# Substitutions in an antibody Fv against a bacterial acyl-CoA thioesterase

A lone tyrosine stood out among the largely charged and polar residues of this site on a bacterial acyl-CoA thioesterase. The binder facing it was an antibody Fv. Every structure and every effect on binding described here was computed, and none was measured.

Target sequence: MENIVERRIMWGDLDALGIVFYPRYYEWFDGCAHQFFEVIGISHDHLWKAHGIVFGLAETRCRYKRAGRYHQRIKIGTQLEDLRTKTLMLRHTVTRGDNGKTMVIGVEKRVCMDASDIHNLKMATIPEKVYQVLEDALVESTPIEP

Starting Fv: VH: QVQLQESGPGLVAPSQSLSITCTVSGFSVSRYIWNWVRQPPGKGLEWLGMIDQDGDTGYNSALKSRLSISKDNSKSQVFLKMNSLHTDDTARYYCARFRLSGNDYWGQGTTVTVSS VL: DIVLTQSPASLSASVGETVTITCRASGNIDDFLAWYQQKQGKSPQLLVYYADNLLDGVPSRFSGSGSGTQYSLKINSLQPDDFGSYYCQHNTINSGTFGGGTKLEIK

Predicted structure:
Amino acid sequence: MENIVERRIMWGDLDALGIVFYPRYYEWFDGCAHQFFEVIGISHDHLWKAHGIVFGLAETRCRYKRAGRYHQRIKIGTQLEDLRTKTLMLRHTVTRGDNGKTMVIGVEKRVCMDASDIHNLKMATIPEKVYQVLEDALVESTPIEP
Amino acid sequence: QVQLQESGPGLVAPSQSLSITCTVSGFSVSRYIWNWVRQPPGKGLEWLGMIDQDGDTGYNSALKSRLSISKDNSKSQVFLKMNSLHTDDTARYYCARFRLSGNDYWGQGTTVTVSS
Amino acid sequence: DIVLTQSPASLSASVGETVTITCRASGNIDDFLAWYQQKQGKSPQLLVYYADNLLDGVPSRFSGSGSGTQYSLKINSLQPDDFGSYYCQHNTINSGTFGGGTKLEIK
């Protein structure tokens, strides 16, 4: 399963070199992650209210292949790349809308946290109903996996 | 082609330990949760325990003190160890993949007989 | 700990009949219930997961139903190949309790 968000690069997204200021990509990826969870039926407020959990951010990485420039239309595809009993990894692929070339690849690792006490967050096993939804959305590994 | 194959000792004396190896081909051991299940002759299925993607384990509460599950991702193997064997531990032992709250792939199983 | 009470323990039926096997849980299991078929001398085979989802390749004459603490496996138009043992299971990340099984014999 992949969720796609379209965006147009605007003046305020740029740095002094006239290319996308790199923290903008992280901002966009966070929004894309929230939309991904919403699309598969486990929005962040649902996770909190129904299951007492949050997916806290543990690690992020980006690889910048091509610069983003003013007025470009981009697509940000979000996929669940890895799923474990306590963690998950999302992949964000930014492509240029007109030619489909990859611009940025972002990866984020999230940890399931018991949020029943907001002042004492603890790592927890993903609730069964949430794990099933994530497992259904999981992208199968490529055939080249050893 | 996905295949799970158990290999075990066959015959073991009481009070000794058994070790069973599940060898997996066709997909990555590290990507999935693995279960161990046994079946005594002429009896039903009994869940023994699990190991998750990170190596964390859970066990049947009645057998927990005697069970150890581990794995070696680089060898594509999952291991079951059971200590302090009794004759009623005689069973066919299976490894199985956990997915979508079910066991969708099973090995052929290996029979372990506990007898003097 | 969840206990599954499966009934009947054995059942005889003719080819073409419809049979129903039931599984009662000691507490709410939120549809985390699987059904298995095991033929003599073979490994178990998953039929149904999450109470009512039929695994790809399983004949459509099999169906699962139920919720909460009461679940059923129904086999329509019984075939000679359907005889064997059937098990329900409450299978979660950290547990996997089986029912006692039902032996289905063809008359």

Residues are numbered sequentially along each chain, without an antibody numbering scheme. Binder residues are marked heavy or light, and all others belong to the target.

The tyrosine, Tyr131, lay on a helical stretch with Glu128, Lys129, Gln132 and Glu135, facing heavy CDR-H3 and the light-chain loops. Beside it, heavy CDR-H2 held a target loop of Arg84, Thr85 and Lys86. Each mutant was built on and compared with the parent sequence, meaning the best design up to that point.

## Heavy p.Phe27Leu/p.Asn103Leu/light p.Asp52Ser

In the presence of these substitutions, predicted binding appeared enhanced. Heavy Leu27 in CDR-H1 grazed target Pro143, whereas the phenylalanine had made no lasting contact. Heavy position 103 and light position 52 had no steady partner before or after, although heavy Leu100 gained packing against Gln132. These small changes did not clearly explain the gain. All three substitutions were carried forward.

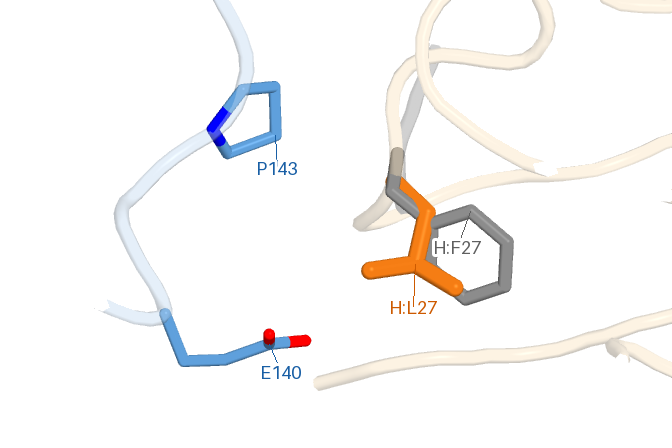
Heavy p.Phe27Leu near target Glu140 and Pro143, with the old side chain in gray, the new one in orange and target residues in blue. Here and below, any dashes link polar atoms that lie close in one sampled model; the text counts only contacts that most of the models share.

## Heavy p.Asp56Tyr

After heavy p.Asp56Tyr, the modelled affinity was about the same. This CDR-H2 position exchanged a salt bridge with target Lys86 for packing against it, while heavy Arg31 lost a hydrogen bond to Ser141 and heavy Leu100 its packing against Gln132. An aromatic ring can lie along a lysine's hydrocarbon stem, which may have offset the losses. The parent sequence was kept.

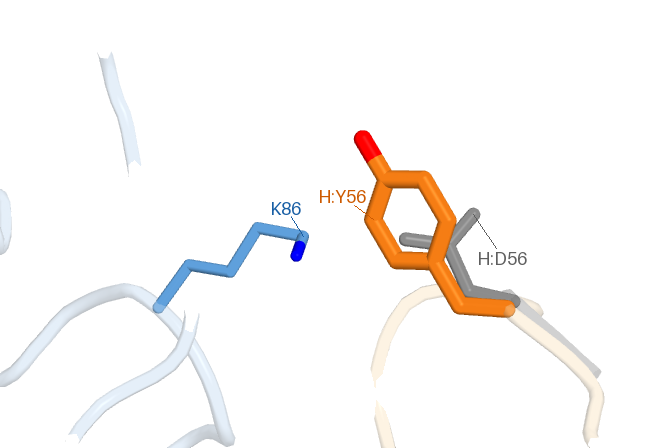
Heavy p.Asp56Tyr beside target Lys86.

## Heavy p.Arg31Pro/p.Ser101Leu/light p.Thr92Lys

Predicted affinity following these substitutions turned out lower. Heavy Arg31 in CDR-H1 had hydrogen-bonded to Ser141 and the Glu81 backbone and rested against Ile144; proline only brushed Leu83. Heavy Leu101 and light Lys92 both lay against Glu128, the lysine forming no salt bridge. Losing the arginine's reach and hydrogen-bond donors was a plausible cause, though it was not tested alone.

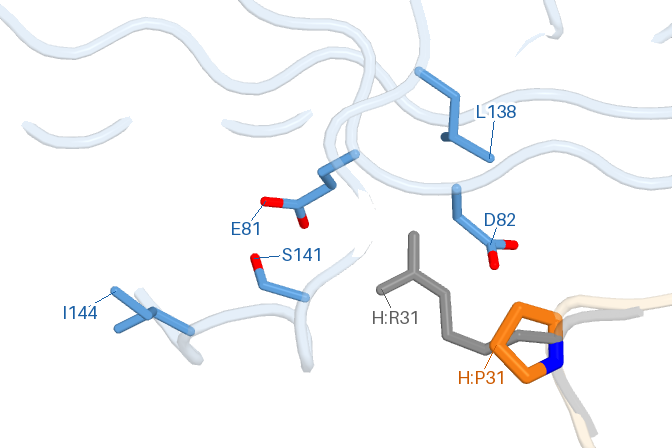
Heavy p.Arg31Pro with target Glu81, Asp82, Ser141 and Ile144.

## Heavy p.Tyr32Arg/light p.Asp30Ser/p.Phe32Met

Relative to the parent sequence, this mutant greatly reduced predicted binding. Light Phe32 in CDR-L1 had covered Glu128 and Lys129, while heavy Tyr32 had only skimmed Glu140 and light Asp30 had no stable contact in this parent. The mutant could not be placed reliably on the target, so its contacts were unknown. Replacing two rigid rings with flexible chains may have contributed.

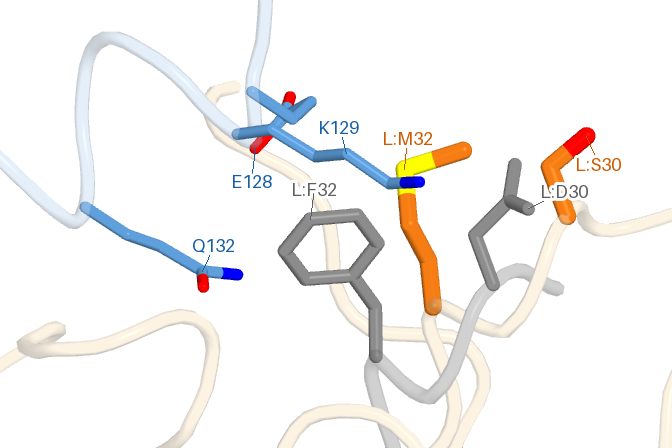
Light p.Asp30Ser/p.Phe32Met with target Glu128, Lys129 and Gln132.

## Heavy p.Asp52Glu/p.Arg97Leu/light p.Tyr49Asp

The computed verdict on these substitutions was a large loss of binding. Heavy Asp52 in CDR-H2 had hydrogen-bonded to Thr85, heavy Arg97 in CDR-H3 had paired with Glu140, and light Tyr49 in the framework had grazed Gln132. No trustworthy arrangement of the complex emerged. A longer acid could have spoiled the hydrogen-bond geometry, and leucine cannot form a salt bridge, but the effects could not be separated.

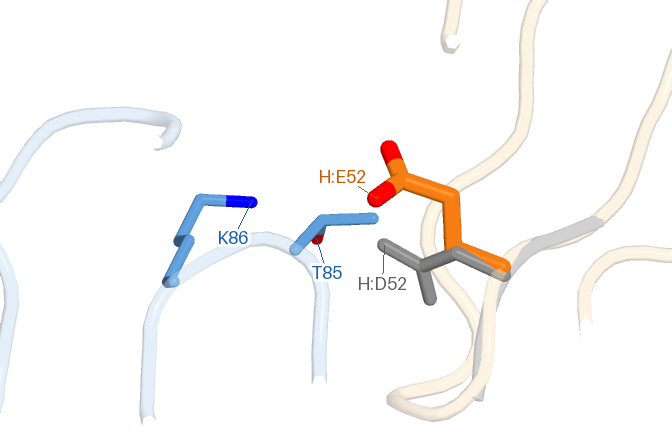
Heavy p.Asp52Glu, laid onto the parent's pose, with target Thr85 and Lys86.

## Heavy p.Asp52Asn/p.Gln53Leu/p.Arg99Lys

With these substitutions present, modelled binding appeared sharply diminished. Heavy Gln53 in CDR-H2 had hydrogen-bonded to Tyr131 and the backbone of Leu83 and Thr85, next to the bond from heavy Asp52 to Thr85. Heavy Arg99 had lain against Glu135 and paired with Glu140. The mutant's position on the target was uncertain, but a leucine side chain cannot hydrogen-bond, so disruption of the CDR-H2 network was a reasonable suspicion.

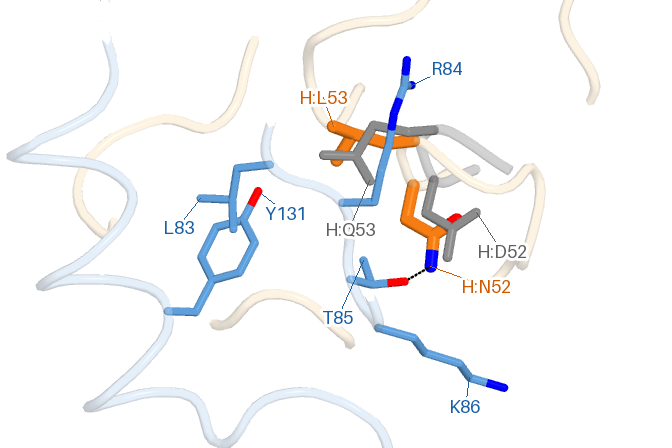
Heavy p.Asp52Asn/p.Gln53Leu with target Leu83, Arg84, Thr85 and Tyr131.

## Heavy p.Phe98Arg

After heavy p.Phe98Arg, the predicted affinity was higher. The CDR-H3 phenylalanine had made only glancing contact with Glu128, Tyr131 and Glu135, whereas arginine formed a salt bridge with Glu128. Heavy Ser101 also gained a hydrogen bond to Gln132, while heavy Arg31 lost its bond to Ser141. A long, positive side chain probably suited this acidic helix face better than a loosely seated ring. This mutant became the parent sequence.

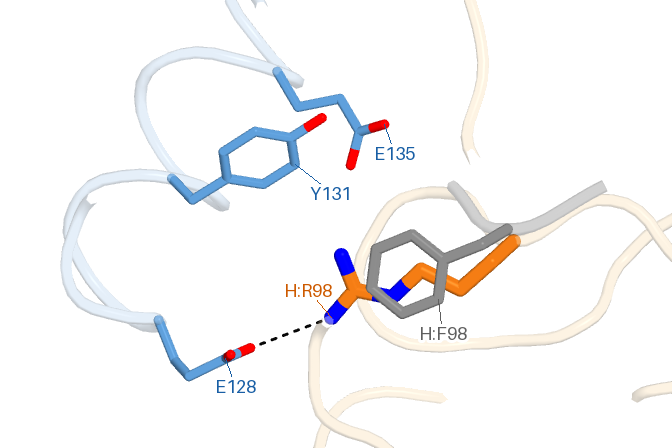
Heavy p.Phe98Arg with target Glu128, Tyr131 and Glu135.

## Heavy p.Gln53Met/light p.Phe32Pro/p.Thr92Arg

Computed affinity following these substitutions came out lower. Heavy Met53 still lay against Arg84 but lacked the glutamine's hydrogen bonds to Leu83, Thr85 and Tyr131. Light Pro32 gave up Glu128 and Lys129 and merely brushed Gln132, while light Arg92 met Glu128 as threonine had. Heavy Ile33 also lost its hold on Tyr131. Missing polar bonds and missing packing probably both mattered.

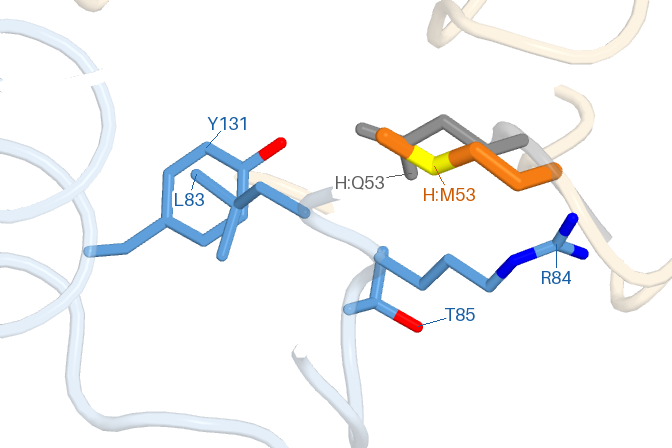
Heavy p.Gln53Met with target Leu83, Arg84, Thr85 and Tyr131.

## Heavy p.Arg98Phe/p.Ser101Gln/light p.Phe32Leu

Compared with the parent sequence, this mutant reduced modelled binding. Restoring heavy Phe98 traded the Glu128 salt bridge for packing against Tyr131, and light Leu32 kept Glu128 but lost Lys129. Heavy Gln101 hydrogen-bonded to Glu128 instead of Gln132, and heavy Leu100 lost contacts with Gln132 and Glu135. The result was consistent with a preference for heavy Arg98, although the other substitutions may have shared the cost.

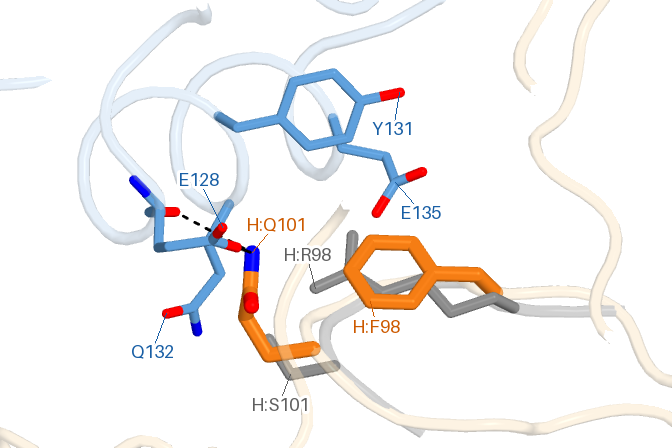
Heavy p.Arg98Phe/p.Ser101Gln with target Glu128, Tyr131, Gln132 and Glu135.

## Heavy p.Ser28Pro

The prediction for heavy p.Ser28Pro was essentially no change in binding. Neither side chain at this CDR-H1 position engaged the target steadily, which probably explained the tolerance. Elsewhere, heavy Arg99 gained packing against Glu140 and heavy Ile33 lost it against Thr85. The proline was not retained.

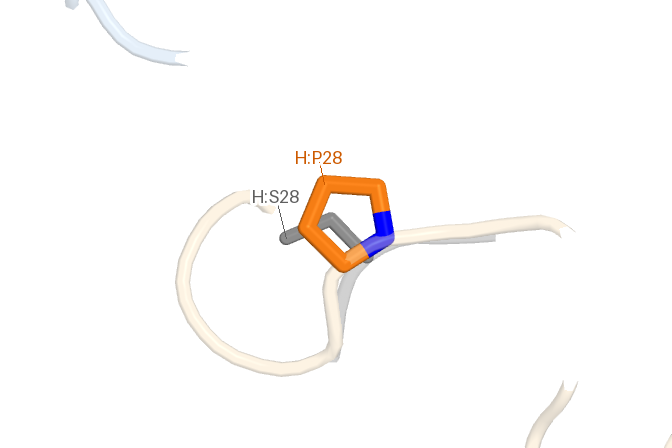
Heavy p.Ser28Pro, with no target residue close enough to be drawn.

## Heavy p.Tyr32Trp/light p.Phe32Tyr/p.Tyr50Trp

In the presence of these larger aromatics, predicted binding appeared diminished. Heavy Trp32 lay against Glu135, Leu138 and Glu140, where tyrosine had scarcely reached Glu140. Light Tyr32 added contact with Gln132 and a hydrogen bond to the Lys129 backbone, and light Trp50 in CDR-L2 stayed against Gln132. Heavy Leu100 lost its backbone bond to Gln132, perhaps through crowding, but otherwise the contacts did not explain the decline.

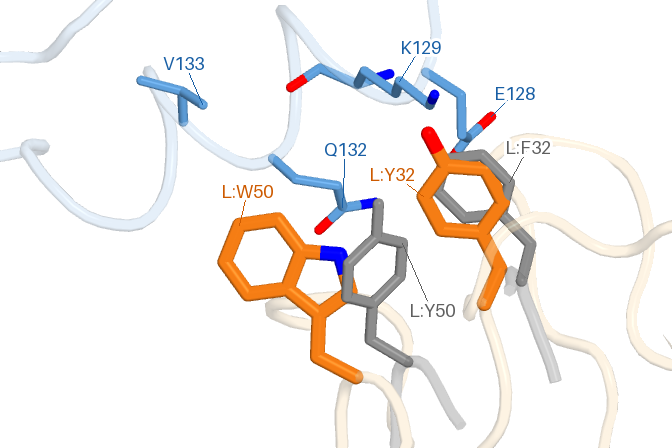
Light p.Phe32Tyr/p.Tyr50Trp with target Glu128, Lys129, Gln132 and Val133.

## Heavy p.Leu100Ser/light p.Phe32Met/p.Thr92Ser

After these substitutions, the expected affinity was lower. Heavy Leu100 in CDR-H3 had rested on Glu135 and Asp136, its backbone hydrogen-bonding to Gln132 and Glu135; serine kept only the bond to Glu135. Light Met32 lost Lys129, and light Ser92 hardly reached Glu128. All three thinned the packing along the helix, suggesting that even this charged surface benefited from nonpolar cover.

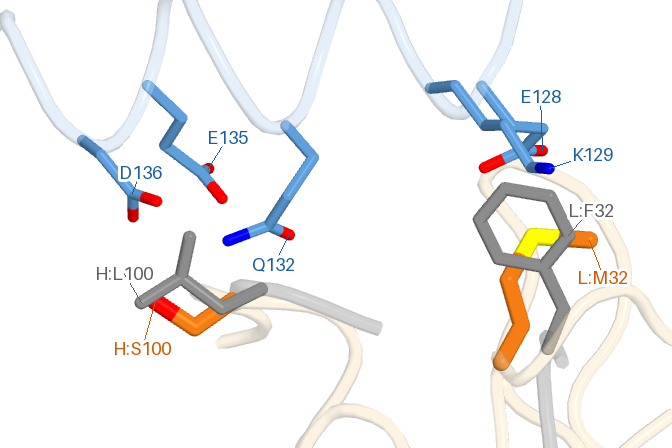
Heavy p.Leu100Ser/light p.Phe32Met with target Glu128, Lys129, Gln132, Glu135 and Asp136.

## Heavy p.Tyr32Met

Modelled affinity following heavy p.Tyr32Met turned out about unchanged. The CDR-H1 tyrosine had only skimmed Glu140, and methionine found no lasting partner, so the ring seemed to offer little directly. Heavy Arg31 lost a bond to the Val139 backbone and heavy Ile33 its contact with Thr85, without evident cost. The parent sequence stood.

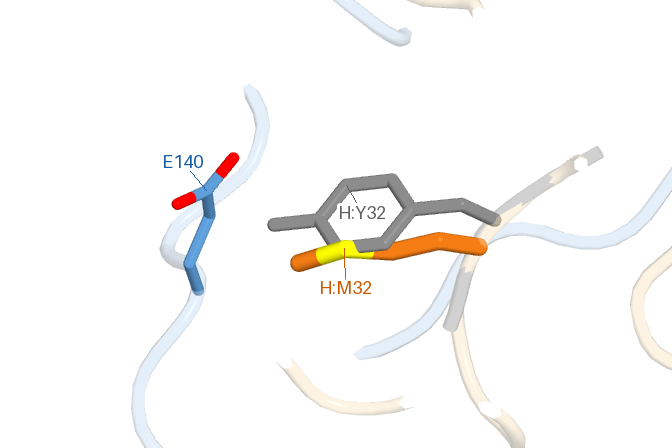
Heavy p.Tyr32Met near target Glu140.

## Heavy p.Arg99Lys/p.Ser101His/light p.Thr92Phe

Relative to the parent sequence, this mutant reduced predicted binding. Heavy Lys99 stayed against Glu135 and added a salt bridge with Glu140, and light Phe92 kept the contact with Glu128. Heavy His101 hydrogen-bonded to Glu128 but only leaned on Gln132, to which serine had bonded. Heavy Leu100 lost its backbone bond to Gln132 too, so poorer bonding to that glutamine may have outweighed the additions.

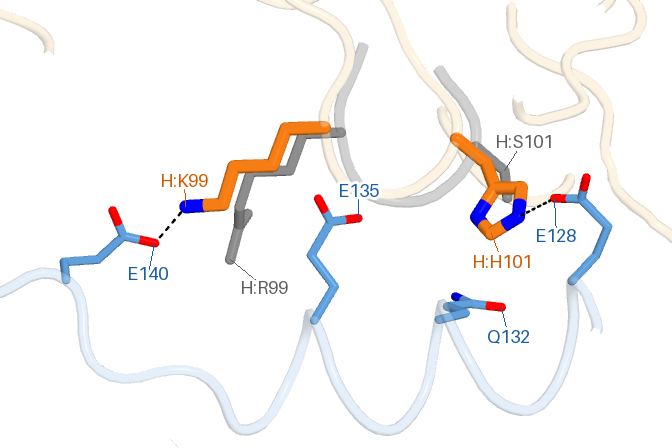
Heavy p.Arg99Lys/p.Ser101His with target Glu128, Gln132, Glu135 and Glu140.

## Heavy p.Ile33Val

The computed verdict on heavy p.Ile33Val was a loss of binding. The CDR-H1 isoleucine had packed against both Thr85 and Tyr131, whereas valine, one carbon shorter, only grazed Tyr131. Because the Thr85 contact had vanished from other mutants without penalty, looser packing against the tyrosine was the likelier cause.

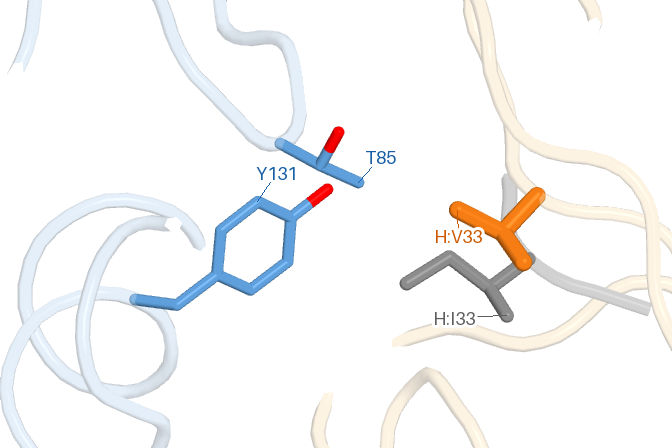
Heavy p.Ile33Val with target Thr85 and Tyr131.

## Heavy p.Asp56Tyr/light p.Thr92Phe/p.Gly96Ser

With these substitutions present, predicted binding appeared enhanced. Heavy Tyr56 again replaced the Lys86 salt bridge with packing. In CDR-L3, light Phe92 lay against Glu128 as threonine had, and light position 96 remained without a steady partner. Heavy Arg97 gained a salt bridge with Glu140, while some contacts with Thr85 and Val139 disappeared.

Heavy Tyr56 had been neutral alone in an earlier parent, and light Phe92 had appeared in a losing mutant, so no single substitution could take the credit. All three were carried forward.

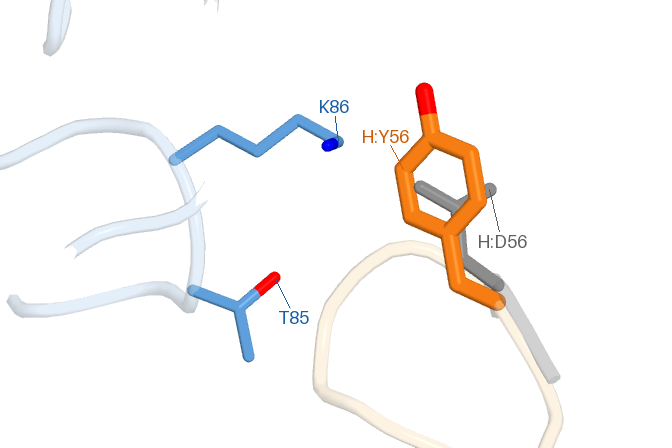
Heavy p.Asp56Tyr with target Thr85 and Lys86.

## Heavy p.Leu100Val/light p.Asp30Glu/p.Tyr50Phe

After these substitutions, the modelled affinity was far lower. Heavy Val100 kept its contacts with Glu135 but lost the packing against Asp136 and the backbone bond to Gln132. Light Glu30 touched Lys129 without the aspartate's salt bridge, while light Phe50 stayed against Gln132. Heavy Arg99 gained a bond to the Leu138 backbone. Each exchange was conservative, which suggested that side-chain length and branching mattered here. The parent sequence was kept.

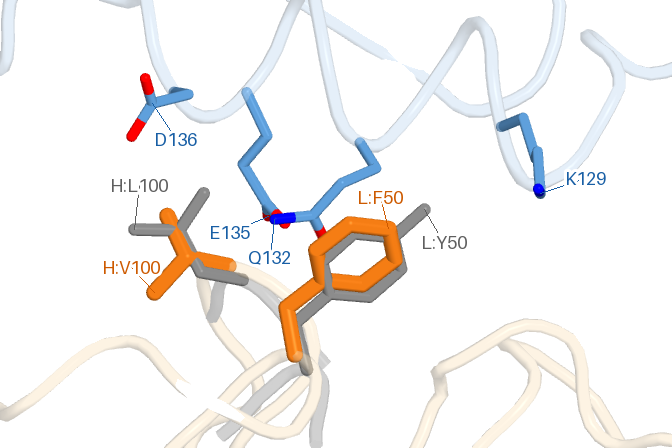
Heavy p.Leu100Val/light p.Tyr50Phe with target Lys129, Gln132, Glu135 and Asp136.

## The resulting design and what the target favored

The best design combined heavy p.Phe27Leu/p.Asp56Tyr/p.Phe98Arg/p.Asn103Leu with light p.Asp52Ser/p.Thr92Phe/p.Gly96Ser. It was predicted to bind far better than the starting Fv, through a confidently modelled interface.

Final Fv: VH: QVQLQESGPGLVAPSQSLSITCTVSGLSVSRYIWNWVRQPPGKGLEWLGMIDQDGYTGYNSALKSRLSISKDNSKSQVFLKMNSLHTDDTARYYCARRRLSGLDYWGQGTTVTVSS VL: DIVLTQSPASLSASVGETVTITCRASGNIDDFLAWYQQKQGKSPQLLVYYASNLLDGVPSRFSGSGSGTQYSLKINSLQPDDFGSYYCQHNFINSSTFGGGTKLEIK

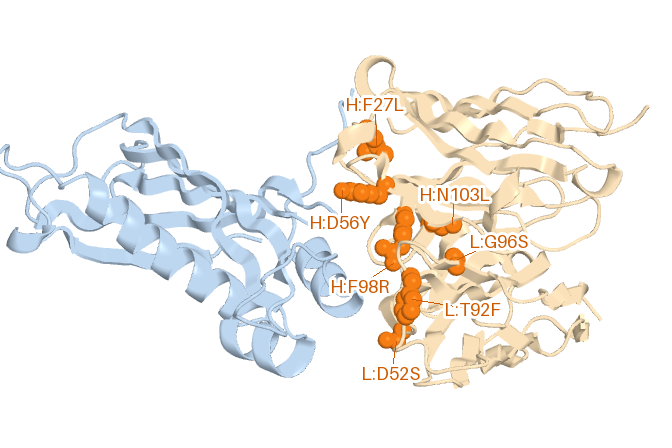
The whole final complex, with the target in pale blue, the binder in pale orange and side chains that differ from the start as orange spheres.

Around target Tyr131 and the neighbouring loop, the predictions favored close packing beside polar bonds. Heavy Ile33 lay against the ring, heavy Gln53 bonded to Tyr131 and the Leu83 backbone, heavy Asp52 bonded to Thr85, and heavy Asp54 paired with Arg84. Heavy position 56 accepted either aspartate or tyrosine against Lys86.

For the target's acids, they favored arginines, with heavy Arg31 at Asp82 and heavy Arg97 and heavy Arg99 at Glu140. Heavy p.Phe98Arg was the only substitution shown to help alone, although its salt bridge with Glu128 was not among the final design's contacts.

Along the helix, they favored heavy Leu100 over Glu135 and Asp136, a small polar heavy Ser101 at Gln132, light Phe32 across Glu128 and Lys129, and light Asp30 paired with Lys129. These preferences were less certain, because they came from combined substitutions.

The predictions argued against shortening heavy Ile33 and, more tentatively, against shrinking heavy Leu100, making heavy Gln53 nonpolar, replacing light Phe32 or enlarging several aromatics at once. Extra contacts were generally not rewarded when the hydrogen bonds to Gln132 suffered.